Nanobody mutations against an actinomycete carrier domain

The surface this nanobody covers is a largely acidic helix, with some hydrophobic residues along it, flanked by the target's N-terminal stretch and a loop. The target is a carrier domain-containing protein from Actinomycetes. All structures and binding effects here are computed, not measured.

Target sequence: MSHDFPAVEELNHLPEHERRELIEDLVVEEFKSALFMTDREEFALDVGFFDLGLTSLRLSEVKLSLERKLGREISTAALFGHPTAGQLIDHLCA

Starting nanobody: QVQLVESGGGLVQAGGSLRLSCAASGSTISTYRMGWYRQAPGKERELVAAISSSGRNTYYADSVKGRFTISRDNAKNTVYLQMNSLKPEDTAVYYCAAREPFSPIYYWGQGTQVTVSS

Predicted structure:
Amino acid sequence: MSHDFPAVEELNHLPEHERRELIEDLVVEEFKSALFMTDREEFALDVGFFDLGLTSLRLSEVKLSLERKLGREISTAALFGHPTAGQLIDHLCA
Amino acid sequence: QVQLVESGGGLVQAGGSLRLSCAASGSTISTYRMGWYRQAPGKERELVAAISSSGRNTYYADSVKGRFTISRDNAKNTVYLQMNSLKPEDTAVYYCAAREPFSPIYYWGQGTQVTVSS
Repeated sequence: MSHDFPAVEELNHLPEHERRELIEDLVVEEFKSALFMTDREEFALDVGFFDLGLTSLRLSEVKLSLERKLGREISTAALFGHPTAGQLIDHLCA
Repeated sequence: QVQLVESGGGLVQAGGSLRLSCAASGSTISTYRMGWYRQAPGKERELVAAISSSGRNTYYADSVKGRFTISRDNAKNTVYLQMNSLKPEDTAVYYCAAREPFSPIYYWGQGTQVTVSS
């Protein structure tokens, strides 16, 4: 399922709380897609990516998709240092 | 259109507790991500706590973790913020808000004042 996500420059001009909400929406959507979750299922923000069944290949695909939409690099170290979606969202909003 | 009304604010001494309520009408909140925001004089509005539509996921700002608890009762169409161990820095107008994922539209309440005296 595709959602309208603002362009990088629009995102960067939003108030911090609006930007955080959109980043969370994006991260949740990308991981749900990689895990083949339905729209109705709620994704667990406090469970490790690999404990949810994500493969390394699909994590790499999520990384690339997030980088494209956010207009920034996400290092492999950042991903493994923040192994839950909640932690990753916090890192991306910092 | 959902309409939100906050209550439970007031004056409290540091170390005290307050429970804020946000009553919704006009539409059910069962599909909304709900949040509590605050704004102190001269500062930007900030997200304090949020809760997913089912209640599964919660978020707390670092400044309130371990002290504040957000909850929802979808049957009563109401969201709560339990605020414990209050500090003068928590003094602000607190707003309830509802939003759907990826929507640019926020539905805001009018706010309730919380004042924490030393």

Numbering is sequential along each chain, with no antibody scheme. Initially, the binder's R33 (CDR1) and R99 (CDR3) form salt bridges with the target helix, R33 to E21 and E24, and R99 to D25. In CDR2, S52, S53 and S54 hydrogen bond to target E42, and N57 to the backbone of target F43 and L45. Mutations are always in the binder, and each step is compared with the current lead, beginning with this design.

Step 1 combines Y59W in CDR2 with F102Y in CDR3. From what the model says, the pair likely diminishes binding. Y59 rests against target R20, while F102 lies among target H3, F5, D25, L26 and E29, its backbone hydrogen bonded to D25. Both replacements are larger aromatics, but the variant has no reliable pose, so I can't tell whether either crowds its site.

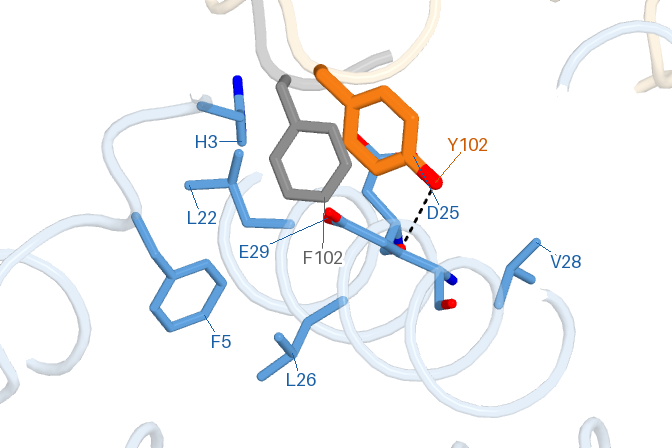
F102Y near target F5, D25, L26 and E29, with the old side chain gray, the new one orange and target residues blue. Throughout, dashed lines are the polar contacts of just the one model drawn; some don't hold up in repeat predictions, and the text doesn't count them.

Step 2 pairs Y59G with R99K in CDR3. What this produces is much weaker predicted binding. Glycine removes the ring lying against target R20, and lysine keeps the charge facing target D25 but has fewer hydrogen bond donors than arginine. The model cannot place this variant confidently, and the two effects can't be separated.

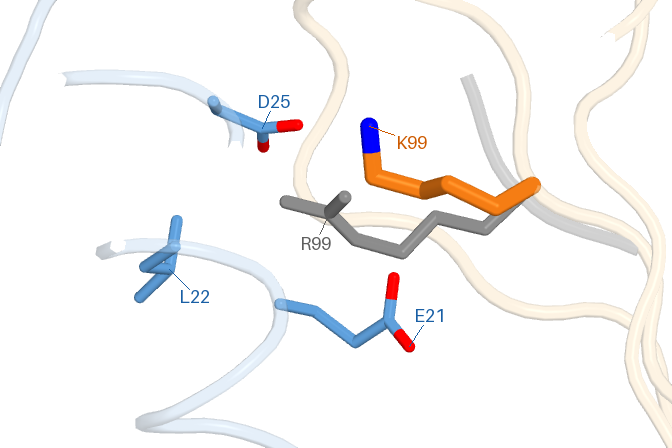
R99K laid onto the earlier design's pose, with target E21, L22 and D25.

Step 3 makes Y59R and, in CDR3, P104I. Our calculations indicate that these favor complex formation, and the variant becomes the current lead. R59 lies against target R20, as the tyrosine did, despite the like charges. Arginines can stack, and nearby acids may offset the repulsion. P104 has no steady contact, whereas I104 just grazes target L22. This step alone cannot divide the credit.

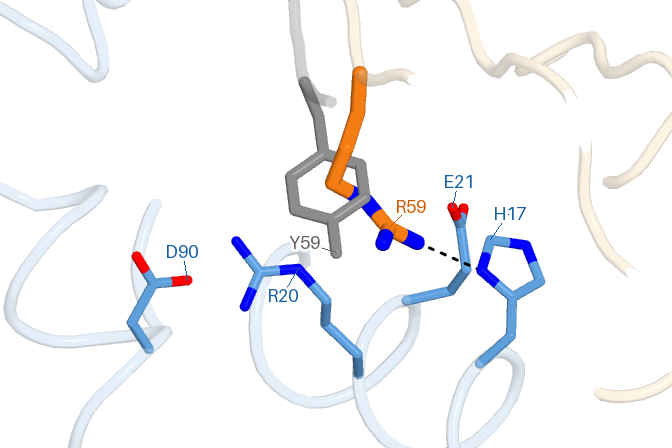
Y59R beside target H17, R20 and E21.

Step 4 is the CDR3 mutant F102L with Y106F, and predicted binding is diminished. L102 keeps the backbone hydrogen bond to target D25 and contact with E29, but loses the target's hydrophobic F5 and L26. F106 still meets target E18 and adds E21. Elsewhere, R59 gains a salt bridge to target E24 and I104 settles against target P6 and L22, while R56 leaves target A44. Losing the ring at 102 is a plausible cost, though the missing hydroxyl at 106 could also matter.

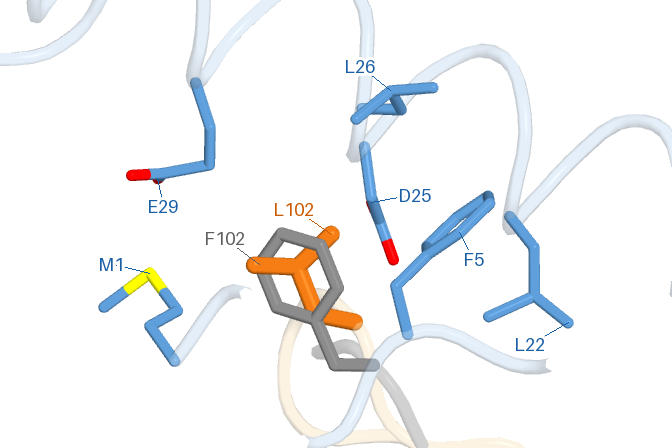
F102L with target F5, D25, L26 and E29.

Step 5 tries R59Y with Y106D. This variant is predicted to bind far less avidly than the current lead, and no dependable pose emerges. Position 59 loses its charge, and the ring that lies against target E18 becomes an aspartate, which that glutamate would be expected to repel.

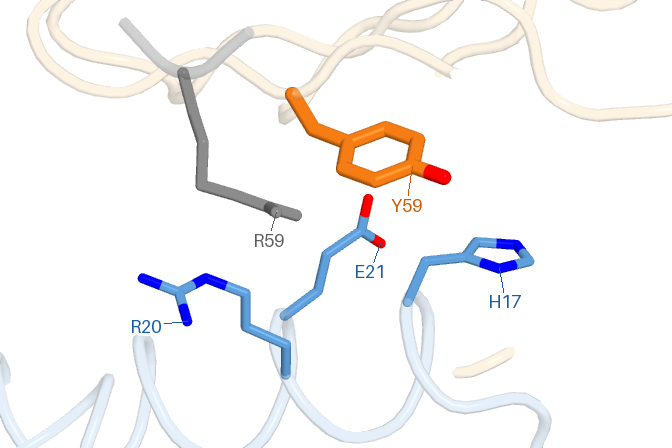
R59Y near target H17, R20 and E21.

Step 6 introduces R56E in CDR2 with R99W. According to the model, they likely diminish binding sharply. In the current lead, R56 lies along target E42 and A44, and R99 bridges to target E21 and D25 while hydrogen bonding to the E21 backbone. The variant's placement is uncertain, but glutamate would put like charges together, and tryptophan cannot form salt bridges.

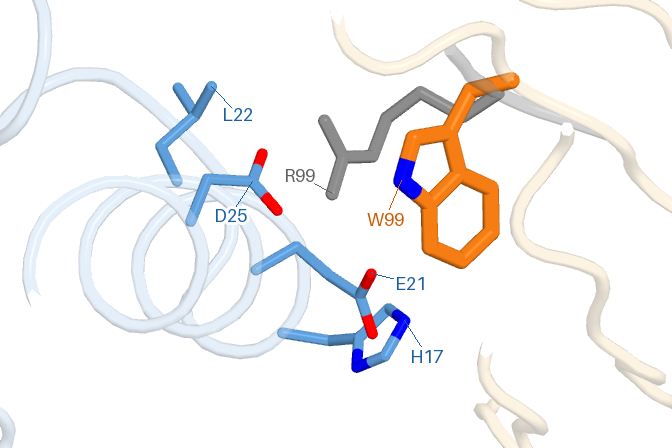
R99W laid onto the earlier design's pose, with target E21, L22 and D25.

Step 7 is R59Y alone, and what it produces is weaker predicted binding. Tyrosine still lies against target R20 and even removes the like-charge pairing, so the contacts don't explain the loss. My inference is that a positive charge suits the generally acidic surface. With I104 unchanged, this does show that arginine at 59 is favored in its own right.

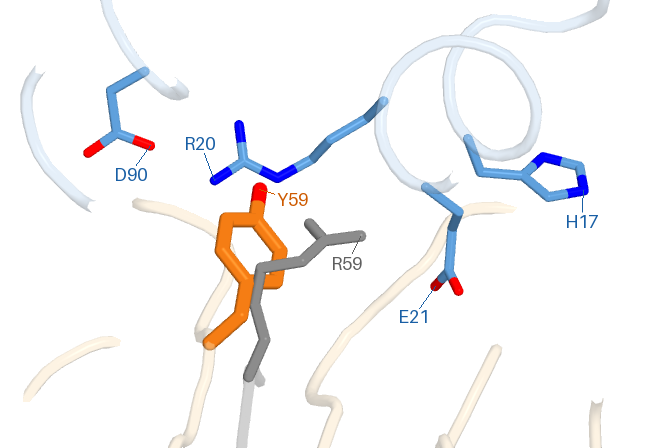
R59Y with target H17, R20 and E21.

Step 8 combines R99E with P101V in CDR3. Our calculations indicate that this strongly disfavors complex formation. Glutamate puts a negative charge where arginine pairs with target E21 and D25. P101 only brushes target D25, though replacing proline may loosen the loop. Without a trustworthy pose, charge reversal is only the likelier explanation.

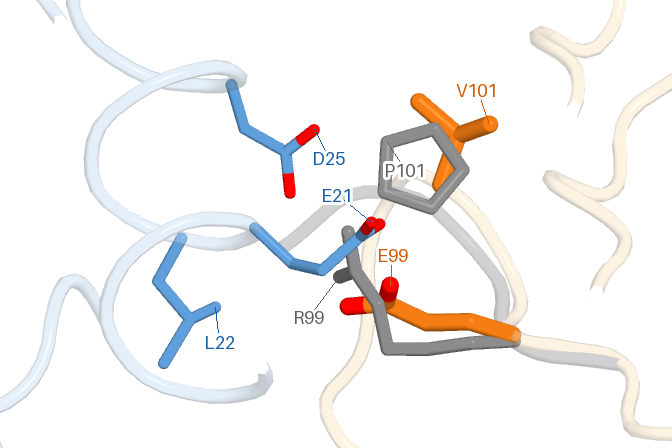
R99E and P101V laid onto the earlier design's pose, with target E21, L22 and D25.

Step 9 is the single mutant R59Q, with predicted binding diminished. Glutamine is long and polar but neutral, and it hardly reaches target R20. As with tyrosine, relieving the apparent repulsion brings no net benefit, which fits a role for arginine's charge.

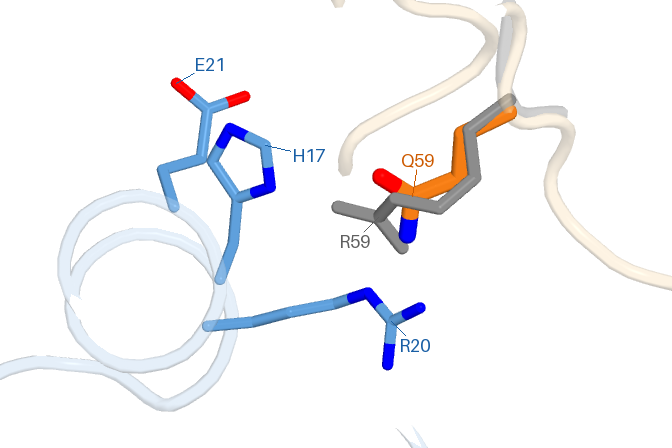
R59Q near target H17, R20 and E21.

Step 10 pairs R59Y with I104L. The variant is predicted to bind less avidly than the current lead. Y59 again rests on target R20, while L104 makes fuller hydrophobic contact than isoleucine, against target L14 and L22. Since R59Y is unfavorable alone, leucine may be harmless, but it doesn't make up the loss.

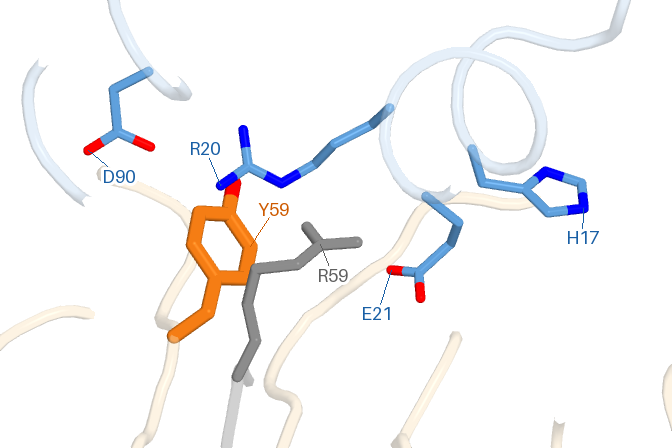
R59Y beside target H17, R20 and E21.

Step 11 is R99K alone. From what the model says, it likely diminishes binding. Lysine keeps the salt bridge to target D25 and still touches E21, but loses both the salt bridge and the backbone hydrogen bond to E21. The binder's R33 picks up a bridge to target D25, evidently not enough. Charge alone seems insufficient here, probably because arginine's broad guanidinium group can serve several acceptors at once.

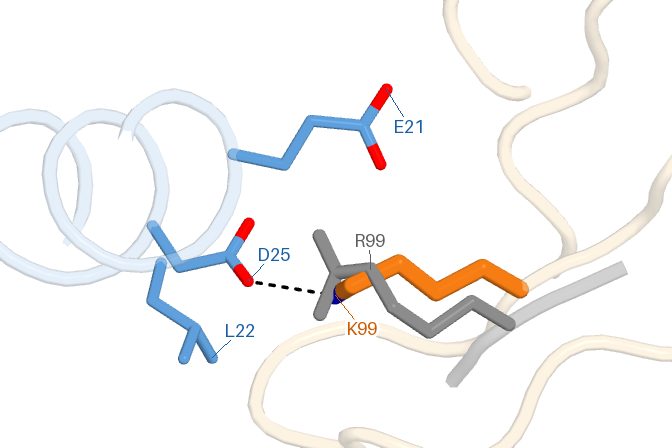
R99K with target E21, L22 and D25.

Step 12 makes N57T in CDR2 along with R59Y. The predicted result is much weaker binding, with no settled pose. N57 hydrogen bonds to the backbone of target F43 and rests against L45, and the shorter, branched threonine may not reach. The drop is larger than for R59Y alone, which points to a contribution from the asparagine.

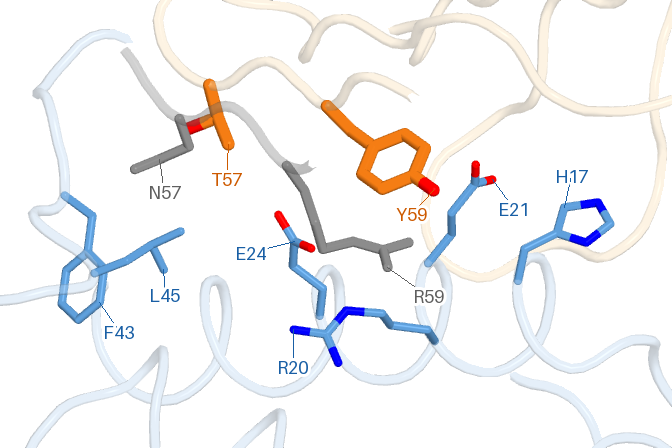
N57T and R59Y with target R20, E21, F43 and L45.

Step 13 tries N57Q with R59E. Our calculations indicate that the pair strongly disfavors the complex, and its geometry is unresolved. Glutamine keeps the amide but extends it by a carbon, possibly spoiling the fit to the target F43 backbone. Glutamate might pair with target R20, but it also adds negative charge near an acidic helix. Either could be responsible.

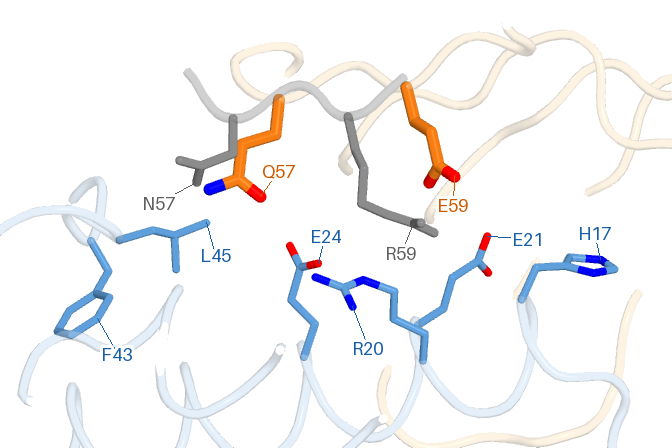
N57Q and R59E with target R20, E21, E24, F43 and L45.

Step 14 is the mutant R99D with I104N, and predicted binding is greatly diminished. Aspartate would face target E21 and D25 with the same charge, and asparagine puts a polar group beside the target's hydrophobic L22. No reliable pose is available to check this, but the result echoes the pair containing R99E.

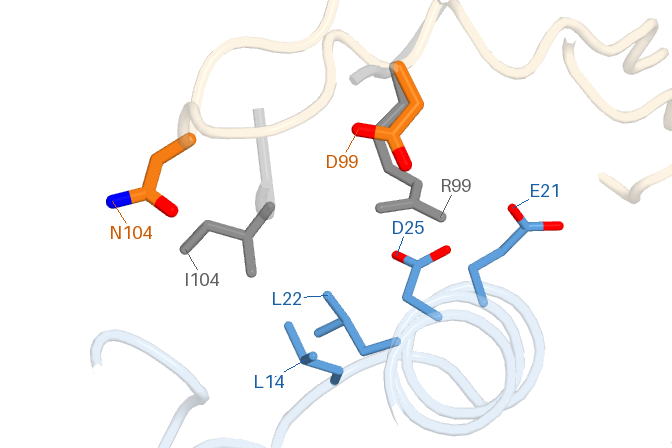
R99D and I104N laid onto the earlier design's pose, with target L14, E21, L22 and D25.

Step 15 is S54G in CDR2. This variant is predicted to bind more avidly than the current lead, and replaces it. The serine's hydrogen bond to target E42 gives way to one from the glycine backbone, and the backbones of the binder's G55 and R56 now bond to E42 too. Glycine probably lets the turn wrap its NH groups around the carboxylate. Meanwhile, R33 trades its salt bridge with target E21 for one with D25.

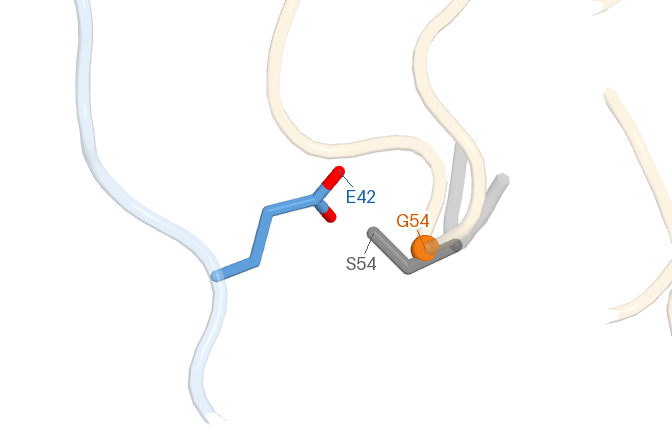
S54G beside target E42.

Step 16 combines R56G with F102Y. The model says they likely diminish binding greatly. In the current lead, R56 lies along target E42 and A44, bonds to E42 through its backbone and forms a salt bridge with target D46. Glycine keeps only a faint touch on E42. Its neighbors suffer too, with G55 losing its hydrogen bond to target E42 and N57 its bond to the target L45 backbone. Y102 gains target H3 and D4 but loses E29. The loosened CDR2 looks like the main cost, though R56G is not tested alone.

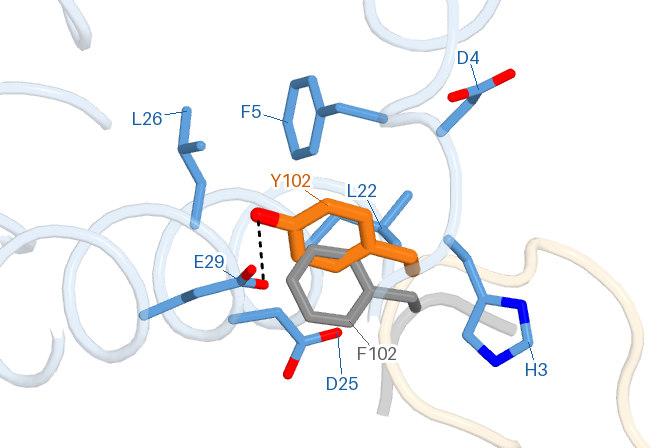
F102Y with target H3, D4, F5, D25 and L26.

Step 17 pairs P101R with F102Y. What this produces is tighter predicted binding, and it becomes the current lead. Where proline only skims target D25, R101 lies along D25 and E29, forms a salt bridge with E29 and hydrogen bonds to target S2. Y102 keeps the phenylalanine's contacts and adds target H3 and D4. The binder's E100 and S103 also engage target H3, and R59 bridges to target E21, although R33 loses its bridge to target E24 and Y106 its hydrogen bond to target E21. CDR3 seems to hold the helix and N-terminus together, but neither mutation can be credited alone. F102Y also appears in two unfavorable pairs, so its partner evidently matters.

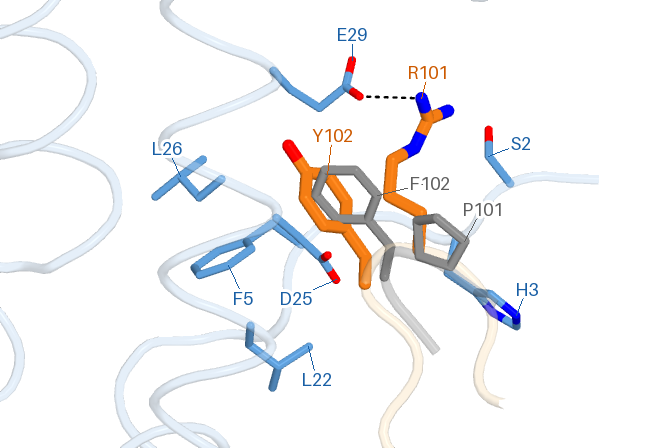
F102Y and P101R with target S2, H3, F5, D25, L26 and E29.

The best design overall carries S54G, Y59R, P101R, F102Y and P104I. It is predicted to bind far better than the start, with a confidently modelled interface.

Final nanobody: QVQLVESGGGLVQAGGSLRLSCAASGSTISTYRMGWYRQAPGKERELVAAISSGGRNTRYADSVKGRFTISRDNAKNTVYLQMNSLKPEDTAVYYCAARERYSIIYYWGQGTQVTVSS

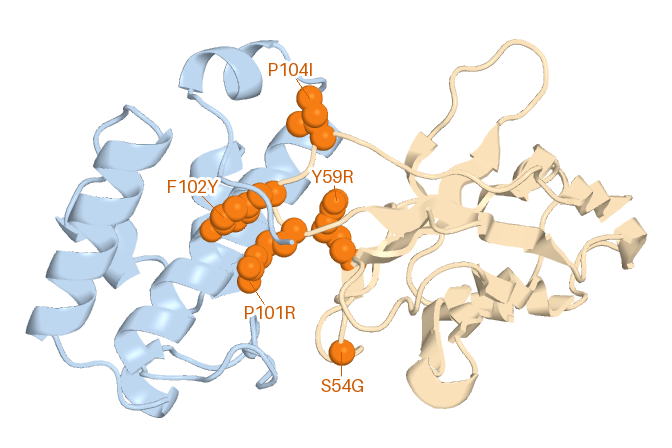
The whole final complex, with the target pale blue, the binder pale orange and side chains that differ from the start as orange spheres.

For this target, the predictions favor a binder that meets the acidic helix with arginines. The evidence is firmest at binder position 99, facing target E21 and D25, where even lysine falls short, and at 59, where arginine beats tyrosine and glutamine despite neighboring target R20. Arginine at 101, reaching target E29, is favored together with tyrosine at 102.

On the target loop, the model prefers glycine at binder position 54, with backbone hydrogen bonds around target E42. Paired mutations suggest keeping the binder's R56 near target D46 and its N57 against the backbone of target F43 and L45. They also suggest an aromatic ring at 102 for target F5 and L26, a hydrophobic side chain at 104 near target L14 and L22, and tyrosine at 106 against target E18. The changes to avoid are stripping the side chain from 56, resizing 57, and adding acids at 56, 59, 99 or 106, since every variant with one of these is predicted to bind far more weakly.